Scientist: Which surface does this nanobody cover on its target, a bis(5'-nucleosyl)-tetraphosphatase (asymmetrical) from a Peregrinibacteria bacterium?

Target: MSLILKTIGAILYRIENNQILYLLLQYPDKAWGFPKGIQDTGETFEQTAKREIWEETGIKKLELDTNHKFEFDYFCFYDGIKHHKFATLFLAKTEDKKVKISHEHLNFEWLNFEDALQKLTYDNNKRILKQAQEIIDKEKLGQ

Starting nanobody: DVQLVESGGGLVQPGGSLRLSCAASESIVSKITMAWYRQGPGEQRELVAVITSDGEIAYADSVKGRFTISRDNAKNMVYLLMSNLRPEDTAVYYCNRYHKGPWGQGTQVTVSS

Modelled complex:
């Protein structure tokens, strides 16, 4: 029997010295991924993303890109229970670099694309990071 | 911040029953995924049961068939009914939002002959 969970979050990035840096968190199972968490009933996906980013990182000022969201599902084991997770991630920009991780996370890092790609644990997140980088690059060129 | 307060623990004989209660400081039980965890002496905290806002339930194998998680949205409460208790069920029991911290003080359950 698997527990079905809907999680929403963001590929959170900032720009420092003309370089894109992504925020990754280390979860209790030691996997590295993007900030995300379980949707509360009555929230929109955008509301969940902003709340979970605030709760998990302390970052409140962010610019969600409602035109770009990434959806995927996967199975994992946690607490001896099989989970079937349906994830939705938005692309989100912040000017803030200070992070206060929530009690349940082990660590965080701001990483450039190459280092983030290597650090991410799961292939779905790696694929999505590549797509996010392409979108950000195109937006910079179209300015 | 939502505060969650556990109660209902105590000393019980093997084969006995207890009902644990989790009171939330806000009317949010119907909106969030709630869980019971336990931590025995010298052990890591482990999941006991989960109830999602849309009514999905999961149990750890060690308690399946003996424990029942439930929710009363009108009272803003989550319960854990524990039946056929065994000495290895001795632990501090915690309720929380699933995959969230921090942790409260919990409620002690001691199963001893």
């Amino acid at each position: 029997m698997s527990l079905i969970l809907k999680t929403i979050g963001a590929i959170l990035y900032r720009i420092e010295n003309n370089q894109i840096l992504y925020l990754l968190l280390q979860y209790p199972d030691k996997a590295w991924g993007f900030p995300k968490g379980i949707q509360d009933t009555g929230e929109t996906f955008e509301q969940t993303a902003k709340r979970e980013i605030w709760e998990e990182t302390g970052i409140k000022k962010l610019e969600l890109d409602t035109n770009h969201k990434f959806e995927f599902d996967y199975f994992c084991f946690y607490d001896g229970i099989k989970h079937h997770k349906f994830a939705t991630l938005f692309l989100a920009k912040t000017e803030d670099k200070k992070v206060k991780i929530s009690h349940e996370h082990l660590n965080f890092e701001w990483l450039n694309f190459e280092d983030a790609l290597q650090k991410l644990t799961y292939d779905n997140n790696k694929r999505i990071l590549k797509q996010a980088q392409e979108i950000i690059d195109k937006e910079k060129l179209g300015q | 911040d939502v505060q969650l307060v556990e109660s209902g623990g105590g000393l019980v004989q093997p084969g006995g029953s207890l009902r644990l209660s989790c009171a939330a400081s806000e009317s949010i039980v119907s909106k969030i995924t709630m869980a019971w965890y336990r931590q025995g002496p010298g052990e890591q905290r482990e999941l006991v049961a989960v109830i999602t806002s849309d009514g999905e339930i999961a149990y750890a194998d060690s308690v399946k068939g003996r424990f029942t998680i439930s929710r009363d949205n009108a009272k803003n409460m989550v319960y854990l009914l524990m039946s056929n208790l065994r000495p290895e069920d001795t632990a501090v029991y915690y309720c929380n939002r699933y995959h969230k911290g921090p942790w409260g003080q919990g409620t002690q359950v001691t199963v001893s002959s």

Colleague: It covers strands bearing L3, L5, I38, Y78 and H83, loops carrying D40, T41 and E104, and a helix with E52 and E55. Every structure and outcome here is computed, not measured. Numbering runs sequentially along each chain, without an antibody scheme.

Scientist: Take the starting nanobody as the incumbent, our best so far. Is the A58I, Y98F mutant better, worse or the same?

Colleague: Far worse, as predicted, with no reliable placement. Binder A58 fits against target L3 and I81, while Y98 lies against target L3, L5, I38 and H83, hydrogen-bonding to the last. Crowding at 58 or losing the hydroxyl at 98 could be responsible.

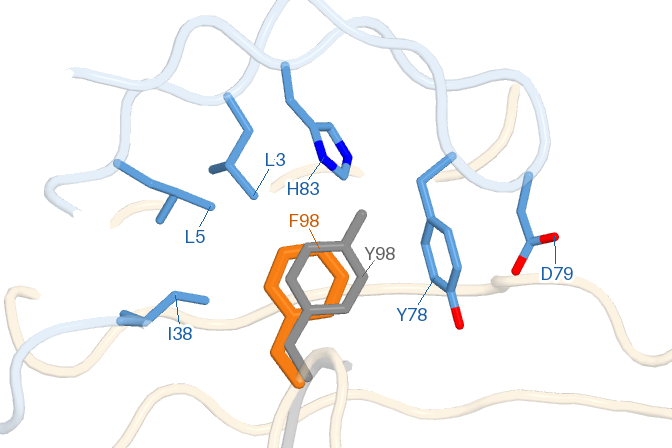
Y98F near target L3, L5, I38 and H83, with the old side chain gray, the new one orange and target residues blue. In every panel, a dashed line is a polar contact in that particular model; the text goes by what most predictions agree on, which may be fewer bonds.

Scientist: Do T52I and E56Y make a better or a worse binder?

Colleague: A worse one, by prediction. In CDR2, I52 presses on target L3 and L5, which threonine only grazed. Y56 trades a hydrogen bond to the target's I4 backbone for one to the S2 backbone, and touches M1 and L3. The added contacts don't explain the decline.

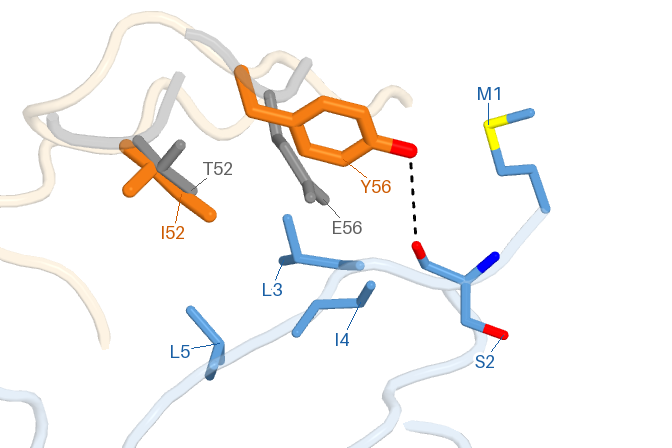
T52I and E56Y beside target residues M1 through L5.

Scientist: Explain what K31R does to binding.

Colleague: It leaves predicted binding about unchanged. This CDR1 residue bonds to target T41 backbone to backbone, which arginine does just as well.

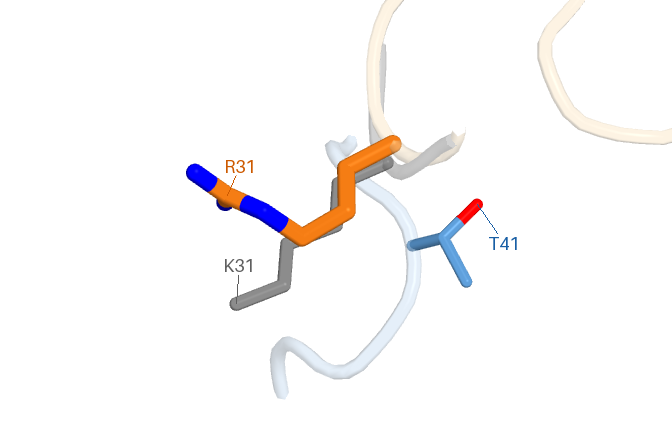
K31R beside target T41.

Scientist: What happens when the binder carries V50G?

Colleague: Predicted binding deteriorates sharply, and the pose becomes uncertain. Binder V50 rests on target L3. Glycine removes that hydrophobic support and may also loosen the binder's strand.

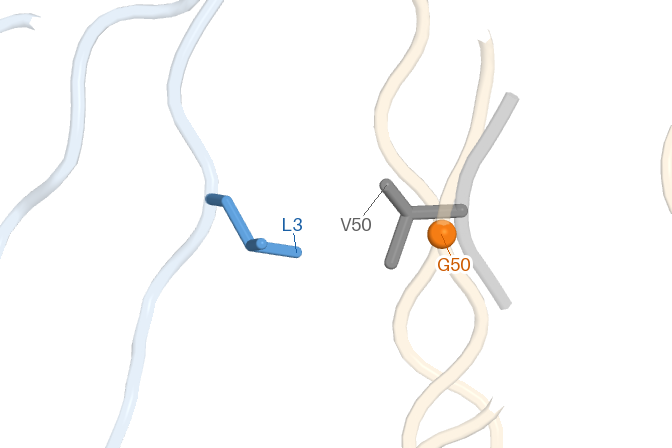
V50G beside target L3.

Scientist: Any benefit from R97Y with Y98V?

Colleague: None; the pair is a large predicted liability, without a dependable pose. In CDR3, tyrosine cannot replace R97's salt bridges to target D40 and E55, and valine lacks Y98's ring and hydroxyl. Either loss could matter.

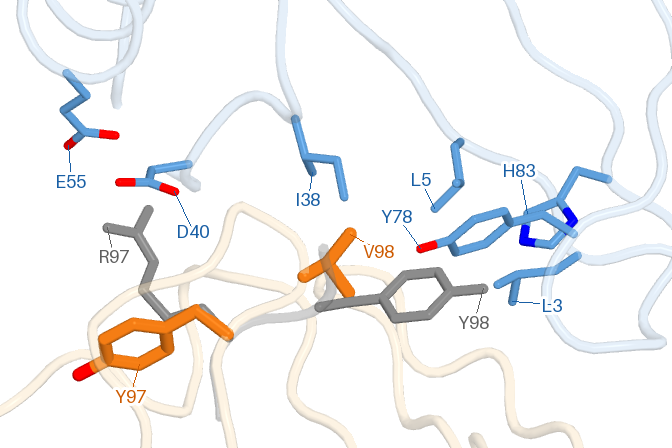
R97Y and Y98V laid onto the incumbent's pose, near target I38, D40, E55 and H83.

Scientist: How does H99I compare with the incumbent?

Colleague: It is predicted to be worse, and its placement is unclear. Binder H99 leans on target Y78, with K85 nearby. A branched, purely nonpolar side chain may suit that partly charged spot poorly.

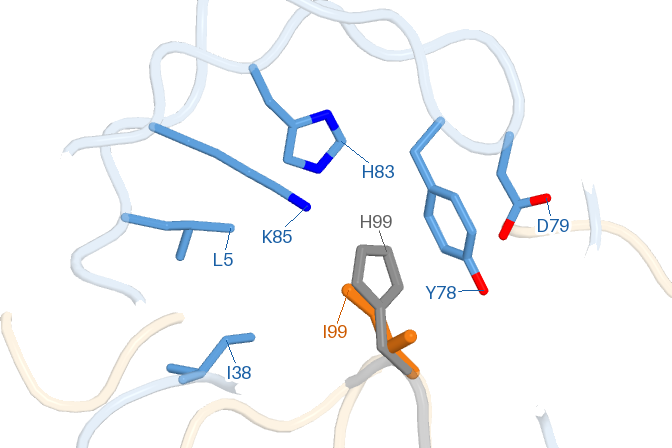
H99I near target Y78 and K85.

Scientist: Is the Y98W, H99F mutant a better or a worse binder?

Colleague: A much worse one in the predictions, with no settled pose. Tryptophan may be too large for Y98's place against target L5, I38 and H83, while phenylalanine keeps a ring for target Y78 but loses histidine's polarity.

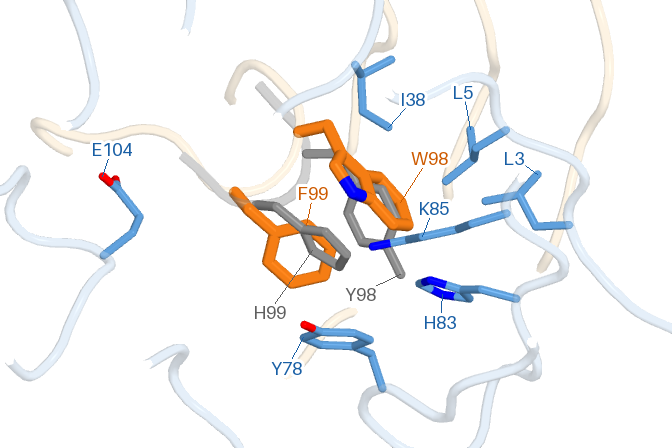
Y98W and H99F near target L5, I38, Y78 and H83.

Scientist: What does S53N do?

Colleague: It enhances predicted binding. Serine in CDR2 hydrogen-bonds to target T41; asparagine keeps that bond and also reaches the target's Q39 backbone. Its longer amide, both donor and acceptor, seems well matched to this loop. This mutant becomes the incumbent.

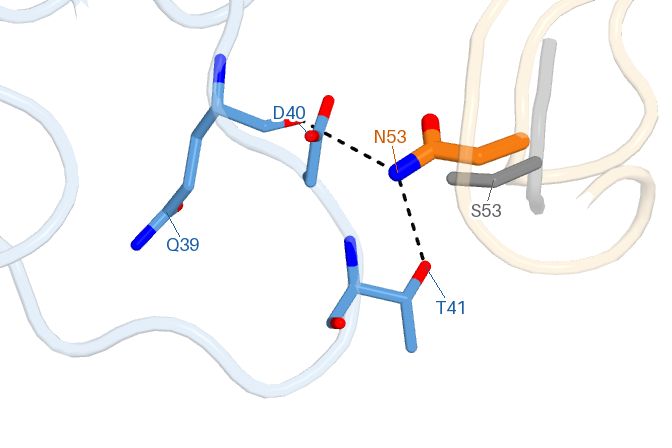
S53N beside target Q39, D40 and T41.

Scientist: What happens with K31R on this background?

Colleague: Binding probably stays level. Lysine and arginine both make the backbone bond and lie against target T41, so K31 stays.

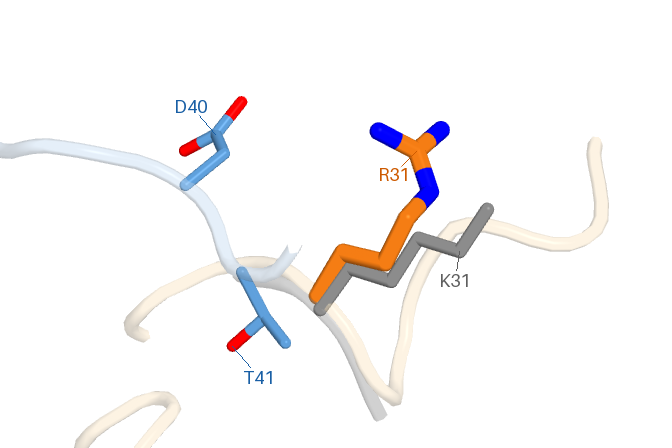
K31R near target D40 and T41.

Scientist: Any gain from R97K?

Colleague: No predicted benefit or harm. Lysine keeps the salt bridge to target D40, loses the one to E55, and remains near the target's like-charged R51. The E55 bridge therefore looks dispensable, though the incumbent keeps arginine.

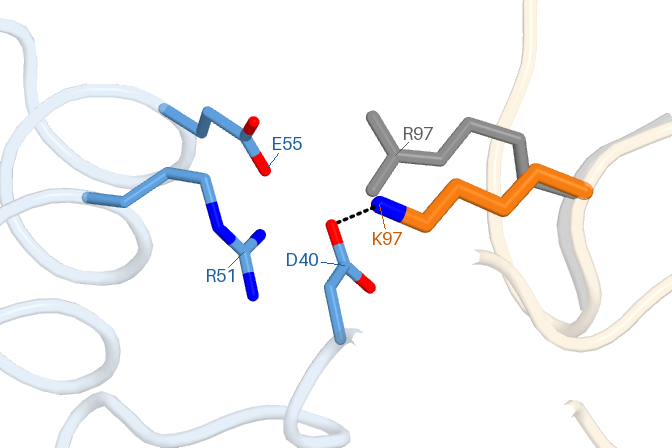
R97K among target D40, R51 and E55.

Scientist: Is K31R with E56L better, worse or the same?

Colleague: About the same, as modelled, so neither is kept. Binder residue 31 holds target T41 as before. Leucine at 56 replaces the hydrogen bond to the target's I4 backbone with hydrophobic contact on I4, apparently an even trade.

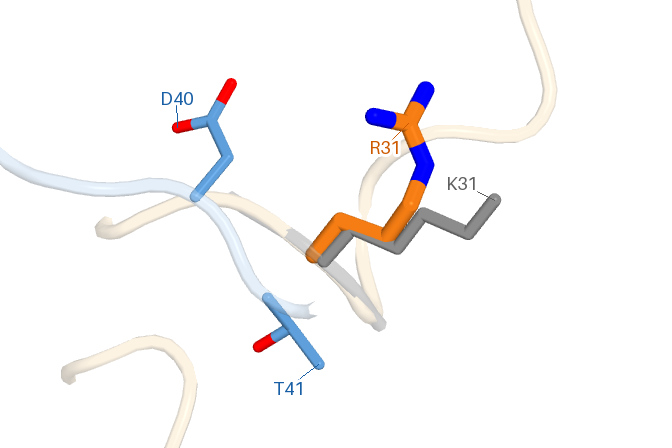
K31R near target D40 and T41.

Scientist: Do R97W and Y98N make the binder better or worse?

Colleague: Far worse, by prediction, and no trustworthy pose emerges. Tryptophan removes the charge facing target D40 and E55, and asparagine may be too short to reproduce tyrosine's bond to target H83. Their effects can't be separated.

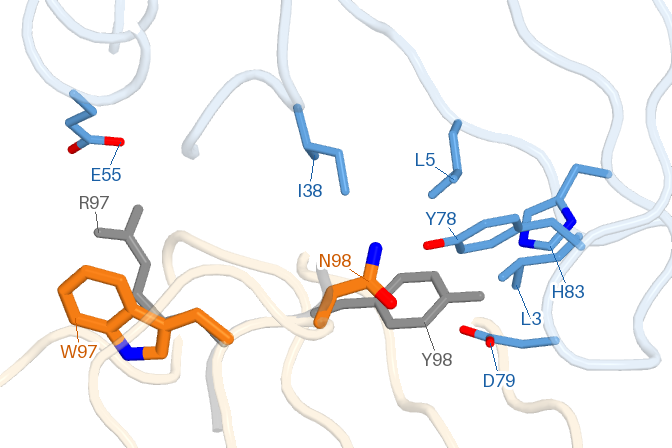
R97W and Y98N laid onto the incumbent's pose, near target I38, E55 and H83.

Scientist: Explain the effect of M34V with E56L.

Colleague: They enhance predicted binding, and both join the incumbent. L56 again trades the backbone bond for packing on target I4, and framework L47 gains a backbone hydrogen bond to target D79. Neither methionine nor valine at 34 steadily touches the target. Since E56L was neutral alongside K31R, M34V may help indirectly, perhaps by reseating CDR1, but no mutant isolates it.

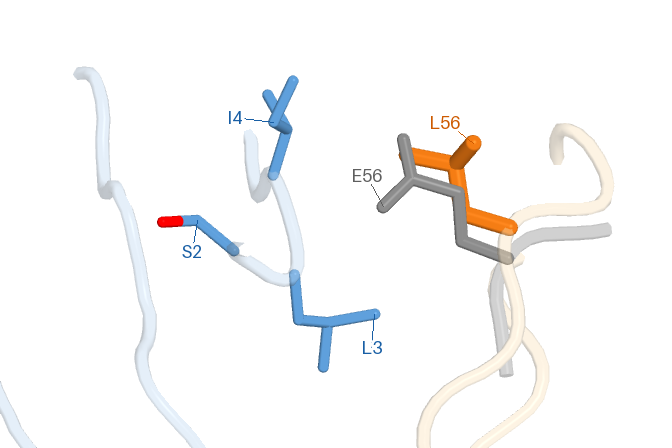
E56L beside target S2, L3 and I4.

Scientist: What happens with I32E and G101K?

Colleague: Binding probably deteriorates greatly, with no convincing placement. Binder I32 only brushes target D40, which glutamate could repel. G101 makes a backbone hydrogen bond to target E104, and lysine may disturb the loop shape that allows it.

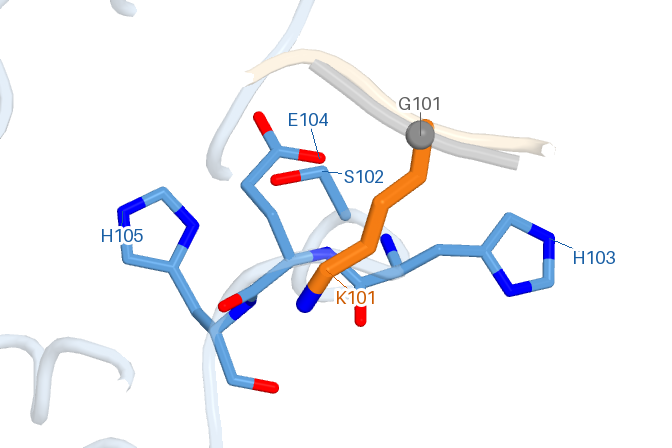
G101K laid onto the incumbent's pose, near target H103 and E104.

Scientist: Any benefit from I32L?

Colleague: Neither benefit nor harm is predicted. Leucine, like isoleucine, only skims target D40, and I32 stays.

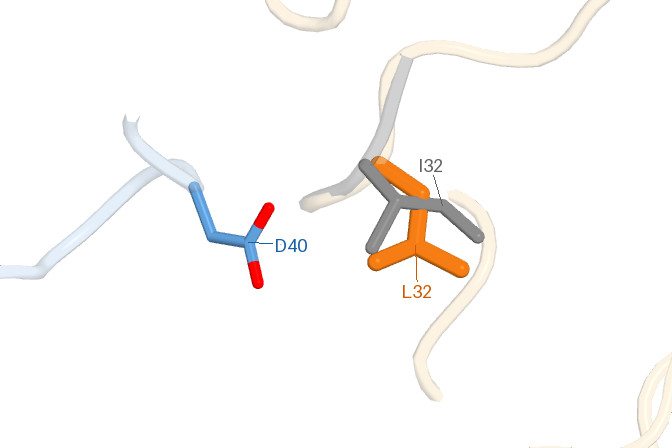
I32L near target D40.

Scientist: Where does A58I with P102M stand against the incumbent?

Colleague: Far below it in predicted binding. I58 keeps target L3 and I81 and adds M1, while M102 mostly gives up proline's contact with target H103. Elsewhere, binder V50 loses target L3, L56 slides from I4 to L3, and Y98 picks up L3. Binder Y37 replaces L47 in bonding to target D79. Extra bulk at 58 may be shifting the interface, but P102M could share the blame.

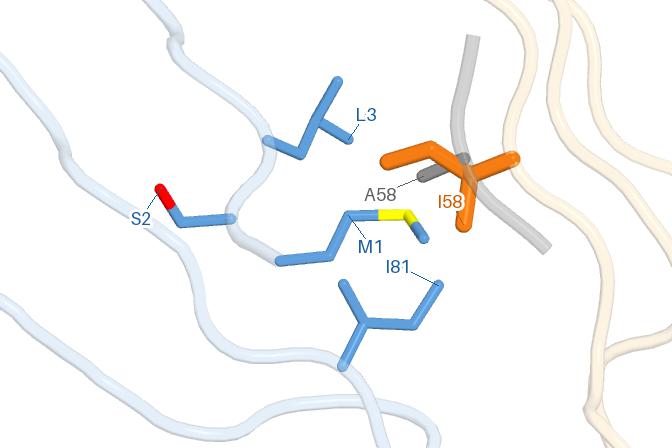
A58I near target M1, L3 and I81.

Scientist: Do R97K and H99E give a better or a worse binder?

Colleague: A better one, as computed, and both are carried forward. K97 again keeps the bridge to target D40 and drops E55. In the incumbent, H99 touches target Y78 and hydrogen-bonds to K85; glutamate exchanges these for a salt bridge with K85. R97K alone was neutral earlier, so this charge pairing is the likelier source of the gain.

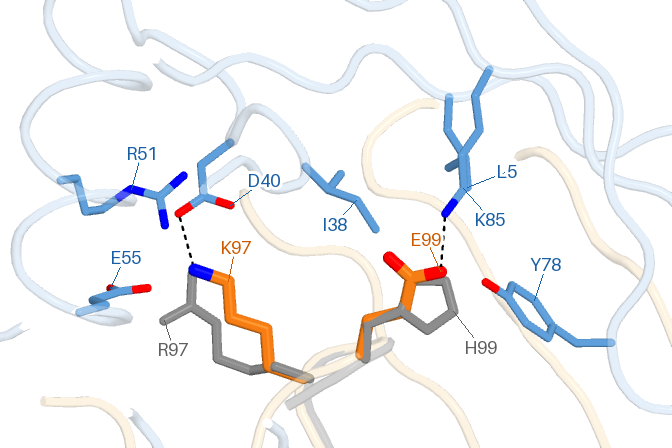
R97K and H99E among target D40, E55, Y78 and K85.

Scientist: What do T52H and N53R do?

Colleague: They severely impair predicted binding, leaving the pose unresolved. Histidine may crowd target L3 and L5, which T52 scarcely reaches. Arginine may be too long to keep N53's bonds to the target's Q39 backbone and T41.

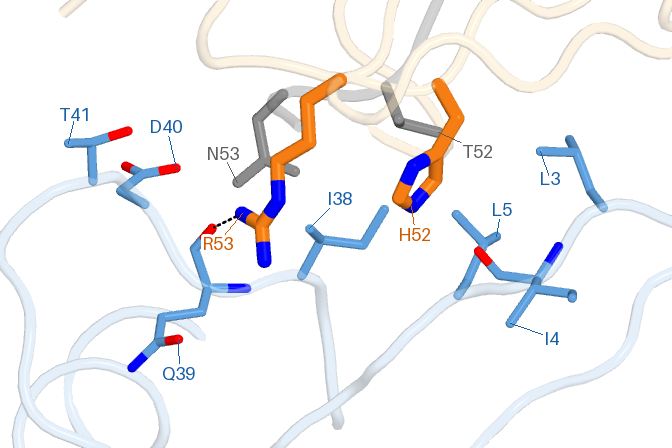
T52H and N53R near target L3, L5, Q39 and T41.

Scientist: Which design is best overall?

Colleague: The one carrying M34V, S53N, E56L, R97K and H99E. Its predicted binding is far better than the start's, although the modelled interface is only moderately confident.

Final nanobody: DVQLVESGGGLVQPGGSLRLSCAASESIVSKITVAWYRQGPGEQRELVAVITNDGLIAYADSVKGRFTISRDNAKNMVYLLMSNLRPEDTAVYYCNKYEKGPWGQGTQVTVSS

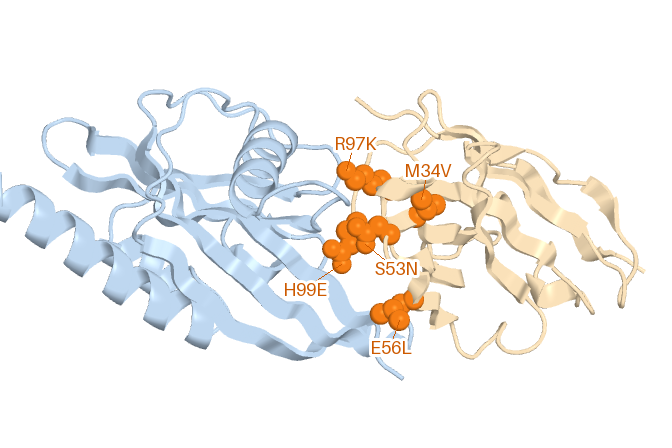
The whole final complex, with the target pale blue, the binder pale orange and the side chains that differ from the start as orange spheres.

Scientist: So what does this target want from a binder?

Colleague: The predictions favor closely fitted hydrophobic contacts with matched polar groups around them. On the strands, that means binder V50 and a small A58 against target L3, L47 against Y78, D79 and I81, and leucine at 56 on I4, here paired with V34. They favor keeping binder Y98 against target L5, I38 and H83: every mutant replacing it fared far worse, though each carried another swap.

At the polar sites, they favor asparagine at 53 for target Q39 and T41, lysine or arginine at 97 for D40, and glutamate at 99 for K85. Binder K100 pairs with target E52, E55 and E56 but was never varied. Binder G101 and P102, against target E104 and H103, look best left alone, while positions 31 and 32 tolerate conservative swaps.

The predictions argue against glycine at 50 and isoleucine at 99. Less certainly, because the swaps came in pairs, they discourage extra bulk at 52 or 58, arginine at 53, aromatics at 97 and an acid at 32.